# Reading a minibinder interface, mutation by mutation

The target is a zinc finger DksA/TraR C4-type domain-containing protein from Bacteroidota: MNKEDLSKIKNKIEEEINNTKKLIKDYKNLTKPIAPENAIGRVSRMDAINNKSVIESVLRKTERKLKELLFAKKQYEKNIDFGKCIICNKEINIKRLFIMPYVKKCISCA

The starting design is a 68-residue minibinder: QSLSEQALEIAMRFAARFQRITGGAIPEDAADELLAVVDNGRFRNVEEAYRALRRVFRRHVRRALRQQ

The two are predicted to dock like this:
């Protein structure tokens, strides 16, 4: 992997980390409890529960993505096997890394 | 910047938009389909590449939202 491509992937990972942190903050704010005394509601309790459950599922997926991004960052900072498939140890296609910088498998092993 | 490089950049932008819309990382099959369009597409200009990639993107966004 040449220096220009590596620099682009590093920049992509940093950008996605920052964006993912912002999304996590936003989703956490949406899942905070609504005080019953202040909710003279037009939204039924059933609707509020359903929306919270969906947001919490998306939050968990988003937190998982952040962990994968942070792991990828540690890999390129240590210069250890970054961009290699965890199954076959061959280099992952650079275009896959540009789109999914956290990906661990090449297309053949995926 | 070649047309192929512009198509790849468009695919990368759609992958980022996928996360903004669905909250999740783009699925590997969706990402690979975008790459197939980039690698195998026969585009005369960047607008054709954009429309082809947008079509793939929209289909996968709709699928992801339906599963939520």
């Amino acid at each position: 992997m040449n220096k220009e491509d590596l620099s682009k992937i590093k920049n992509k990972i940093e950008e996605e980390i920052n964006n993912t942190k912002k999304l996590i903050k936003d989703y956490k704010n949406l899942t905070k409890p609504i005080a019953p005394e202040n909710a003279i509601g037009r939204v039924s309790r059933m609707d509020a529960i359903n929306n919270k459950s969906v947001i919490e599922s998306v939050l968990r997926k988003t937190e998982r993505k952040l962990k994968e991004l942070l792991f990828a960052k540690k890999q390129y900072e240590k210069n250890i096997d970054f961009g290699k498939c965890i199954i076959c140890n061959k280099e992952i296609n650079i275009k896959r890394l540009f789109i999914m910088p956290y990906v661990k498998k090449c297309i053949s092993c995926a | 910047q070649s047309l192929s490089e512009q198509a790849l950049e468009i695919a990368m932008r759609f992958a980022a938009r996928f996360q903004r819309i669905t909250g999740g990382a783009i699925p590997e099959d969706a990402a690979d389909e975008l790459l197939a369009v980039v690698d195998n597409g026969r585009f005369r200009n960047v607008e054709e590449a954009y429309r082809a990639l947008r079509r793939v993107f929209r289909r996968h966004v709709r699928r992801a939202l339906r599963q939520q």

The site includes a helical stretch of the target carrying V58, K61 and K65, and a hydrophobic patch of F98, I99 and M100 beside the positively charged K95 and R96. The binder lays its first two helices against the patch, while the loop between them lies near target K65.

All structures and binding effects here are computed estimates that await experimental confirmation. Each mutant is made from, and compared with, the best design so far, called the incumbent.

## G24Y

Is binding impaired by G24Y? Not at all; it is predicted to be enhanced. Binder G24, in the loop, has no side chain and makes no lasting contact with the target. Tyrosine packs against target V58 and K61. An aromatic ring suits both valine and the hydrocarbon stem of lysine, so the added packing probably explains the gain. This mutant becomes the incumbent.

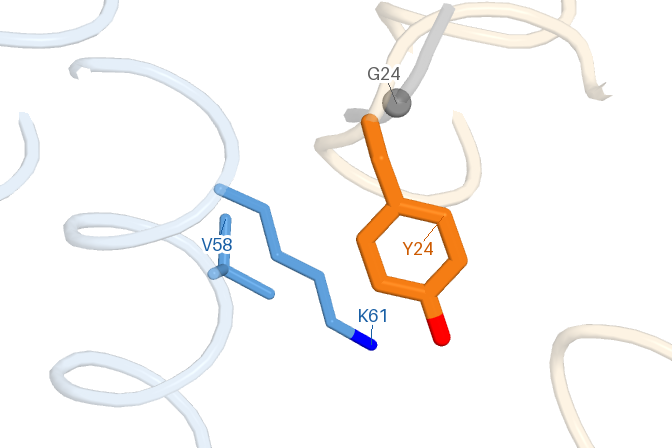
G24Y beside target V58 and K61, with the old side chain gray, the new one orange and target residues blue. Throughout, dashed lines are the polar contacts of just the one model drawn; some don't hold up in repeat predictions, and the text doesn't count them.

## Q19H

What happens to binding when the binder carries Q19H? It probably deteriorates. Binder Q19, in helix 1, rests against target L23 and K65 and hydrogen-bonds to that lysine. Histidine keeps the K65 contacts and trades L23 for packing and a hydrogen bond with target T20, while the backbone of binder I26 gains a hydrogen bond to target Y102. These contacts do not readily explain the decline. Q19 stays.

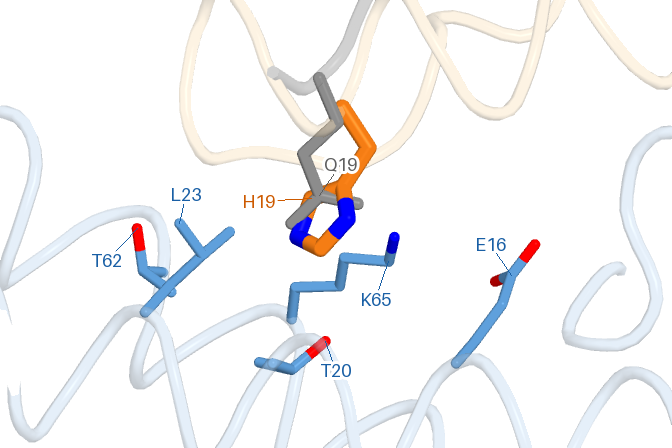
Q19H among target E16, T20, L23, T62 and K65.

## Q19V

Which direction does the predicted affinity move with Q19V? Downward. Valine is short and only grazes target L23 and K65, and its nonpolar side chain cannot replace glutamine's hydrogen bond to the lysine. Losing that polar link is a plausible cause, and the incumbent stands.

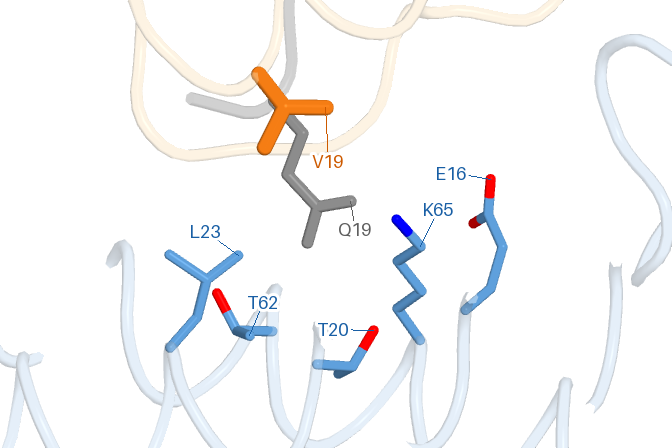
Q19V with target L23, K65 and their neighbors.

## I21Q

Is the I21Q mutant a stronger binder than the incumbent? No, the two are predicted to be about equivalent. Neither isoleucine nor glutamine at this helix 1 position keeps in contact with the target, which is probably why the change in polarity matters so little. The mutation is not carried forward.

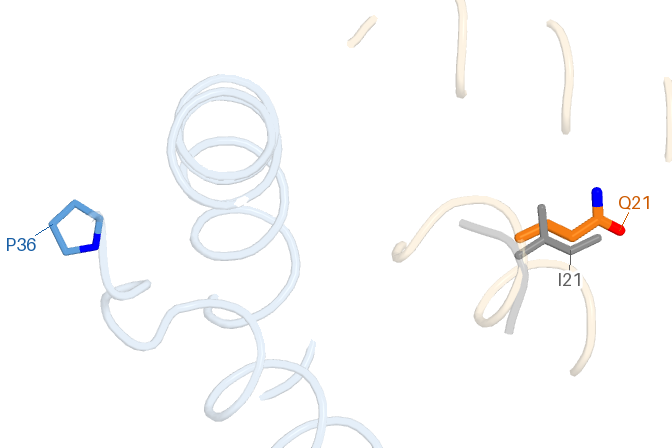
I21Q with target P36.

## A31L

If A31L were adopted, would it be worth keeping? No, predicted binding declines sharply. Binder A31, in helix 2, sits against target M100, whereas the leucine mutant cannot be placed reliably on the target. Leucine is hydrophobic too, so the likely problem is size: a methyl group fits where a longer, branched side chain may not. A31 stays.

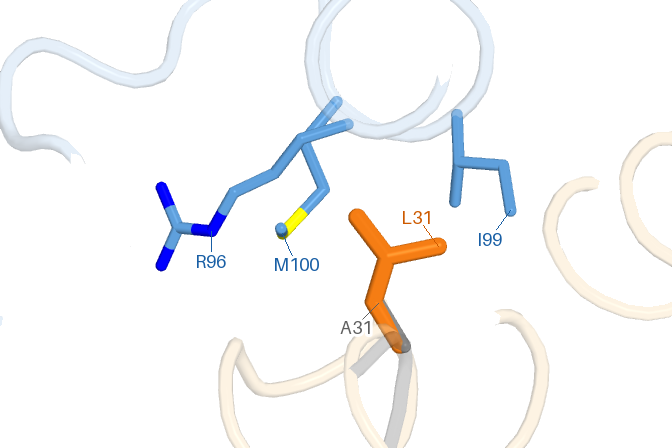
A31L laid onto the incumbent's pose, with target R96, I99 and M100.

## R17D

What does R17D do to binding? Nothing notable; computed binding holds steady. The mutation reverses a charge in helix 1, but neither residue has a lasting partner on the target. Even a drastic chemical change can evidently pass unnoticed outside the contact surface. The incumbent keeps R17.

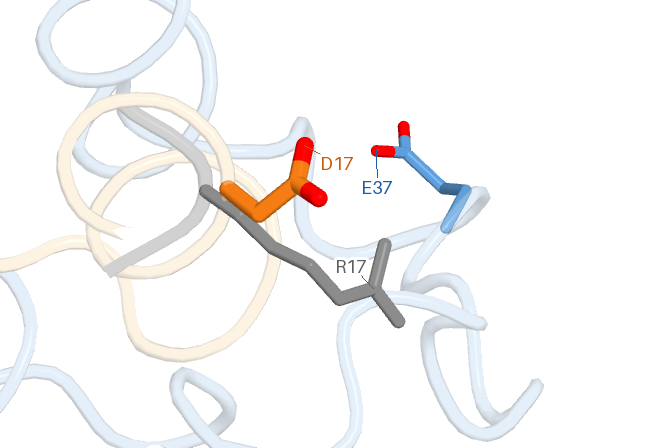
R17D with target E37.

## Q67R

Is binding impaired by Q67R? No, it is expected to be preserved. Binder position 67 lies at the end of helix 3, where neither glutamine nor arginine engages the target. The added charge appears to have nothing to act on, and the incumbent is unchanged.

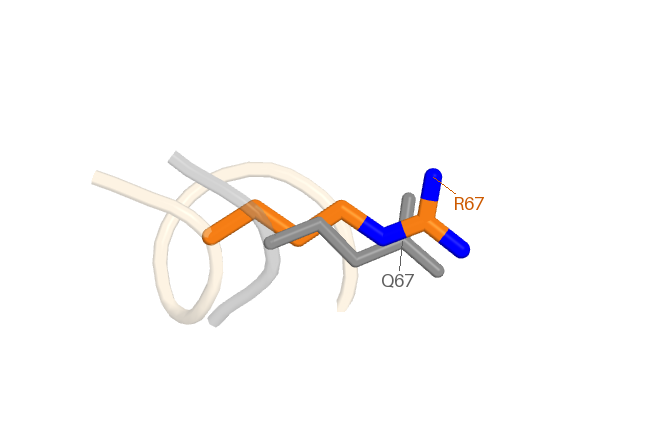
Q67R, with no target residue near enough to draw.

## A15S

What happens to binding when the binder carries A15S? It probably deteriorates. Binder A15, in helix 1, lightly brushes target I99, and serine adds a hydrogen bond to that residue's backbone. A hydroxyl must shed water to enter an interface, however, and beside a hydrophobic residue the new bond may not repay that cost. Space may also be tight. A15 stays.

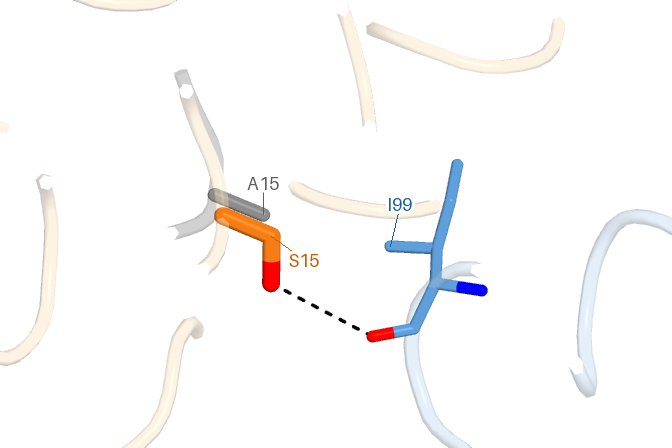
A15S beside target I99.

## Q19E

Which direction does the predicted affinity move with Q19E? Upward. Glutamine's hydrogen bond to target K65 and its packing against target L23 and K65 give way to a salt bridge with the lysine. Glutamate has nearly the same shape as glutamine but carries a negative charge, which neither histidine nor valine offers. Charge pairing therefore seems to matter more here than packing. Q19E joins G24Y in the incumbent.

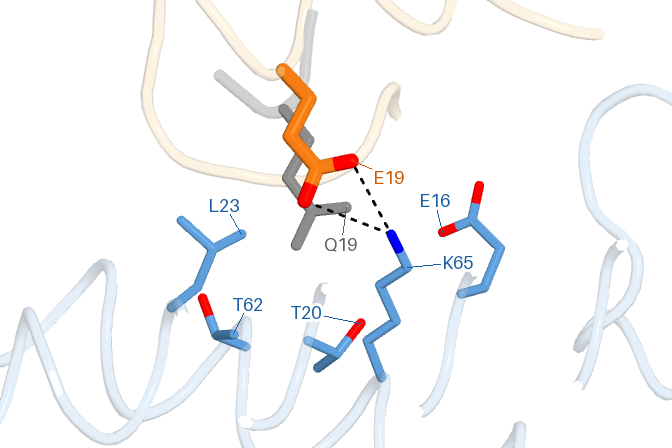
Q19E among target E16, T20, L23, T62 and K65.

## A25E

Is the A25E mutant a stronger binder than the incumbent? No, it is predicted to be much weaker. Binder A25, in the loop, lies against target K65, so another glutamate might look attractive. It ends up close to target E68, however, and like charges repel.

The disturbance spreads: the backbone of binder G23 loses its hydrogen bond to target Y27, binder Y24 leaves target V58, and binder Q68 leaves target V54. Repulsion probably shifts the loop and the contacts around it. A25 stays.

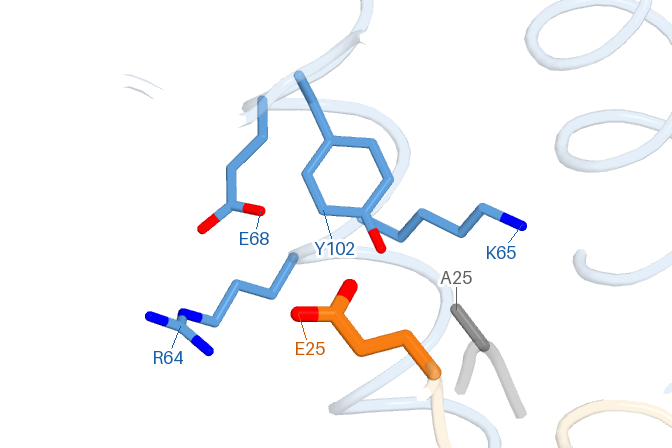
A25E with target R64, K65, E68 and Y102.

## L35W

If L35W were adopted, would it be worth keeping? No, modelled binding falls steeply. Binder L35, in helix 2, nestles against target I99 and the stems of K95 and R96. With tryptophan, no dependable bound arrangement emerges. Its rigid double ring is probably too large for the space that leucine fills, and the mutation is dropped.

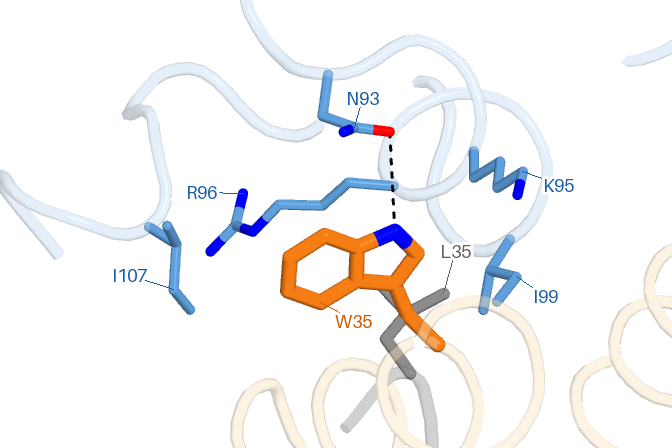
L35W with target N93, K95, R96, I99 and I107.

## A31Q

What does A31Q do to binding? It greatly weakens predicted binding. Glutamine replaces the alanine resting on target M100, and as with leucine, the modelled complex becomes uncertain. A polar and a nonpolar replacement fare alike, which points to their shared bulk as the likely cause. The incumbent keeps A31.

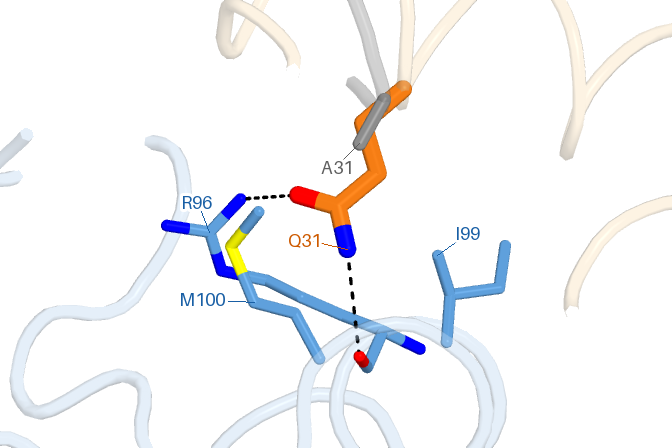
A31Q with target R96, I99 and M100.

## A11Y

Is binding impaired by A11Y? Yes, severely, according to the prediction. Binder A11, in helix 1, only skims target I99, and the tyrosine mutant has no trustworthy placement from which to read contacts. A light contact need not mean spare room: the helix may pass too close to the target to admit a ring. A11 stays.

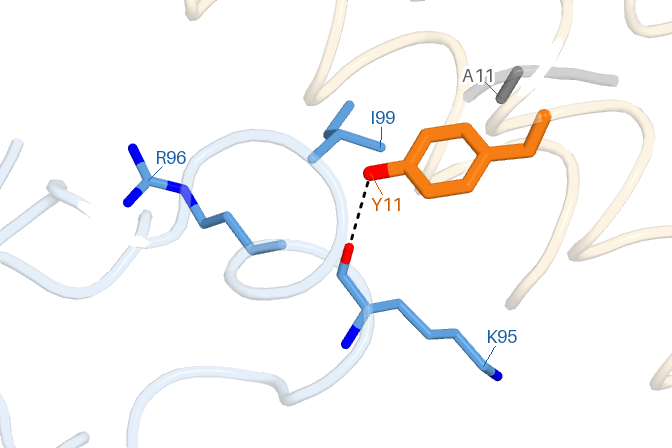
A11Y with target K95, R96 and I99.

## A15L

What happens to binding when the binder carries A15L? It is predicted to deteriorate badly. Leucine might seem a natural partner for target I99, which alanine just reaches, yet the mutant finds no convincing fit. With serine also unfavorable, and the larger leucine much more so, the simplest inference is that this position has little room. A15 is retained.

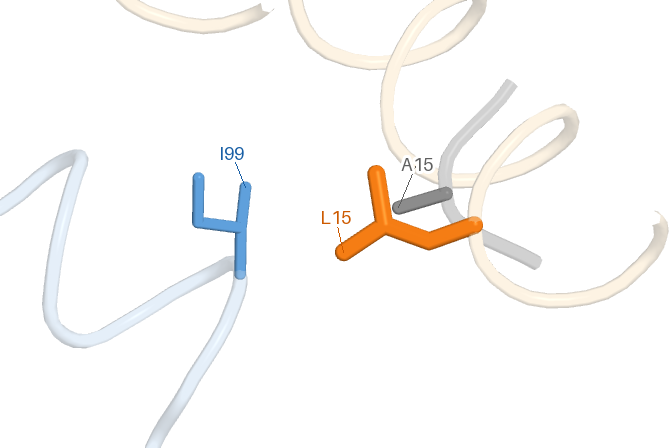
A15L beside target I99.

## D39Y

Which direction does the predicted affinity move with D39Y? Far downward. Binder D39, in helix 2, forms a salt bridge with target K95, and with tyrosine it is no longer clear how the binder sits. The mutation removes a charge and adds bulk at once, so either or both could be responsible. D39 stays.

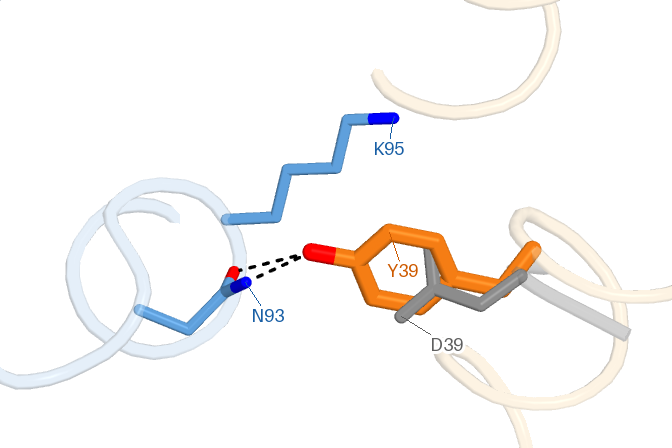
D39Y with target N93 and K95.

## T22M

Is the T22M mutant a stronger binder than the incumbent? Yes, it is predicted to be stronger. At this position, at the end of helix 1, threonine and methionine both make only glancing contact with target V58. Methionine is more flexible and more hydrophobic, but the contacts do not explain the gain. T22M joins G24Y+Q19E in the incumbent.

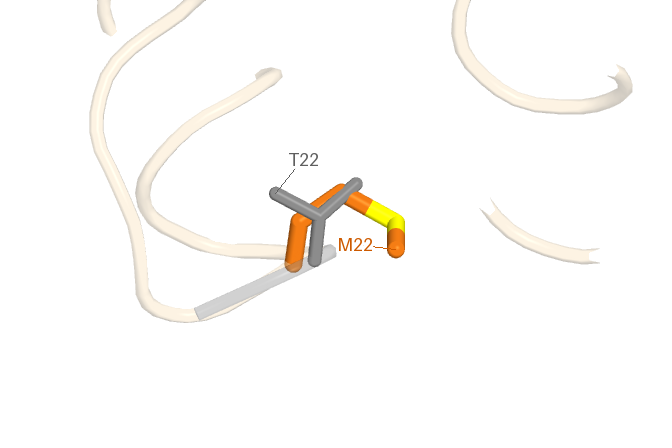
T22M, with no target residue near enough to draw.

## M22Y

If M22Y were adopted, would it be worth keeping? No, computed binding declines greatly. Methionine's slight contact with target V58 becomes an equally slight one with target Y27, and binder M12 gains packing against target I99. A rigid ring may be harder to accommodate beside the loop, though these small contact changes do not account for so large a loss. M22 stays.

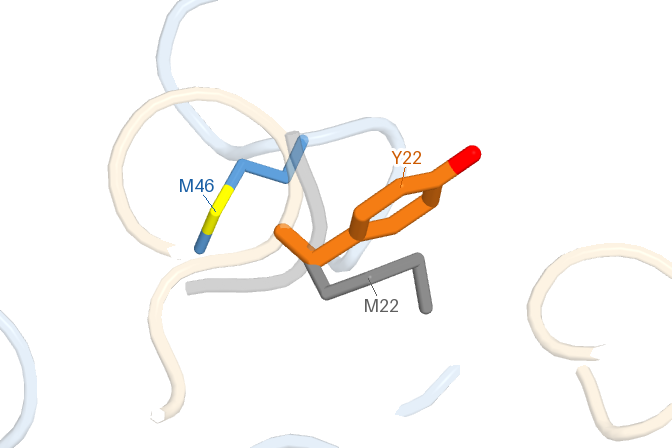
M22Y with target M46.

## Y24H

What does Y24H do to binding? It is predicted to weaken it greatly. Binder Y24 spans target V58 and K61, whereas the smaller, more polar histidine holds only K61. The backbone hydrogen bond of binder G23 also switches from target Y27 to T62, and binder E19 gains a hydrogen bond to target Y102 but comes near the like-charged target E16.

Glycine and histidine both lack tyrosine's packing against V58, which suggests that this contact helps seat the loop. The incumbent keeps Y24.

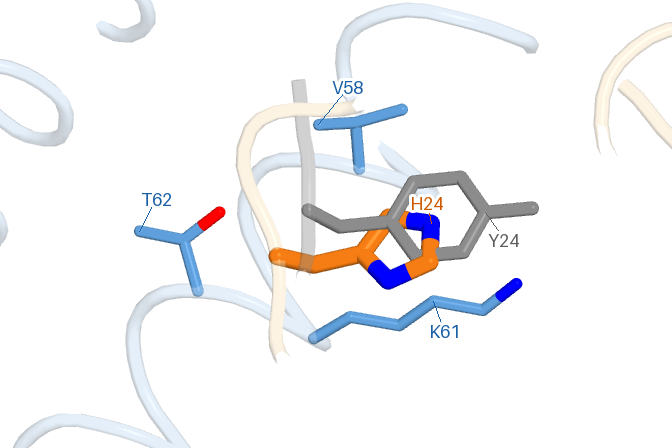
Y24H with target V58, K61 and T62.

## The resulting design

The best design of the series carries Q19E+T22M+G24Y. It is predicted to bind far better than the starting design, and its interface is modelled with confidence.

Its sequence is: QSLSEQALEIAMRFAARFERIMGYAIPEDAADELLAVVDNGRFRNVEEAYRALRRVFRRHVRRALRQQ

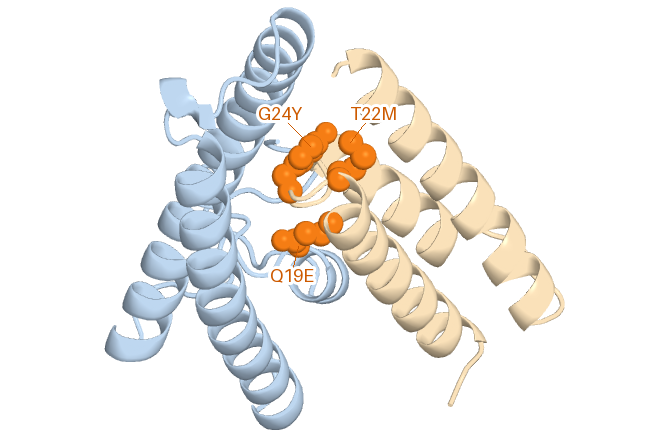
The whole complex, with the target pale blue, the binder pale orange and the side chains of Q19E+T22M+G24Y as orange spheres.

## What this target wants from a binder

The predictions favor acidic side chains facing the target's positive charges: binder E19 pairs with target K65, binder E28 and D32 with target R96, and binder D39 with target K95. Between them lies hydrophobic packing, with binder L8 against target K95 and I99, binder M12 against target F98, and binder L35 against target K95 and R96. The roles of binder L8, M12, E28 and D32 rest on modelled contacts alone, since no mutant tests them.

Around the binder's loop, the predictions favor a tyrosine at position 24 that covers both target V58 and K61, and a methionine at position 22, for reasons the contacts leave open. Alanine is preferred over every replacement tried at binder positions 11, 15 and 31, probably because they pass close to target I99 and M100.

The changes to avoid are added bulk at those alanines, a large ring at binder position 22, 35 or 39, and a glutamate at binder position 25, near target E68. The mutations tried at binder positions 17, 21 and 67, which make no lasting contact with the target, leave predicted binding about where it is.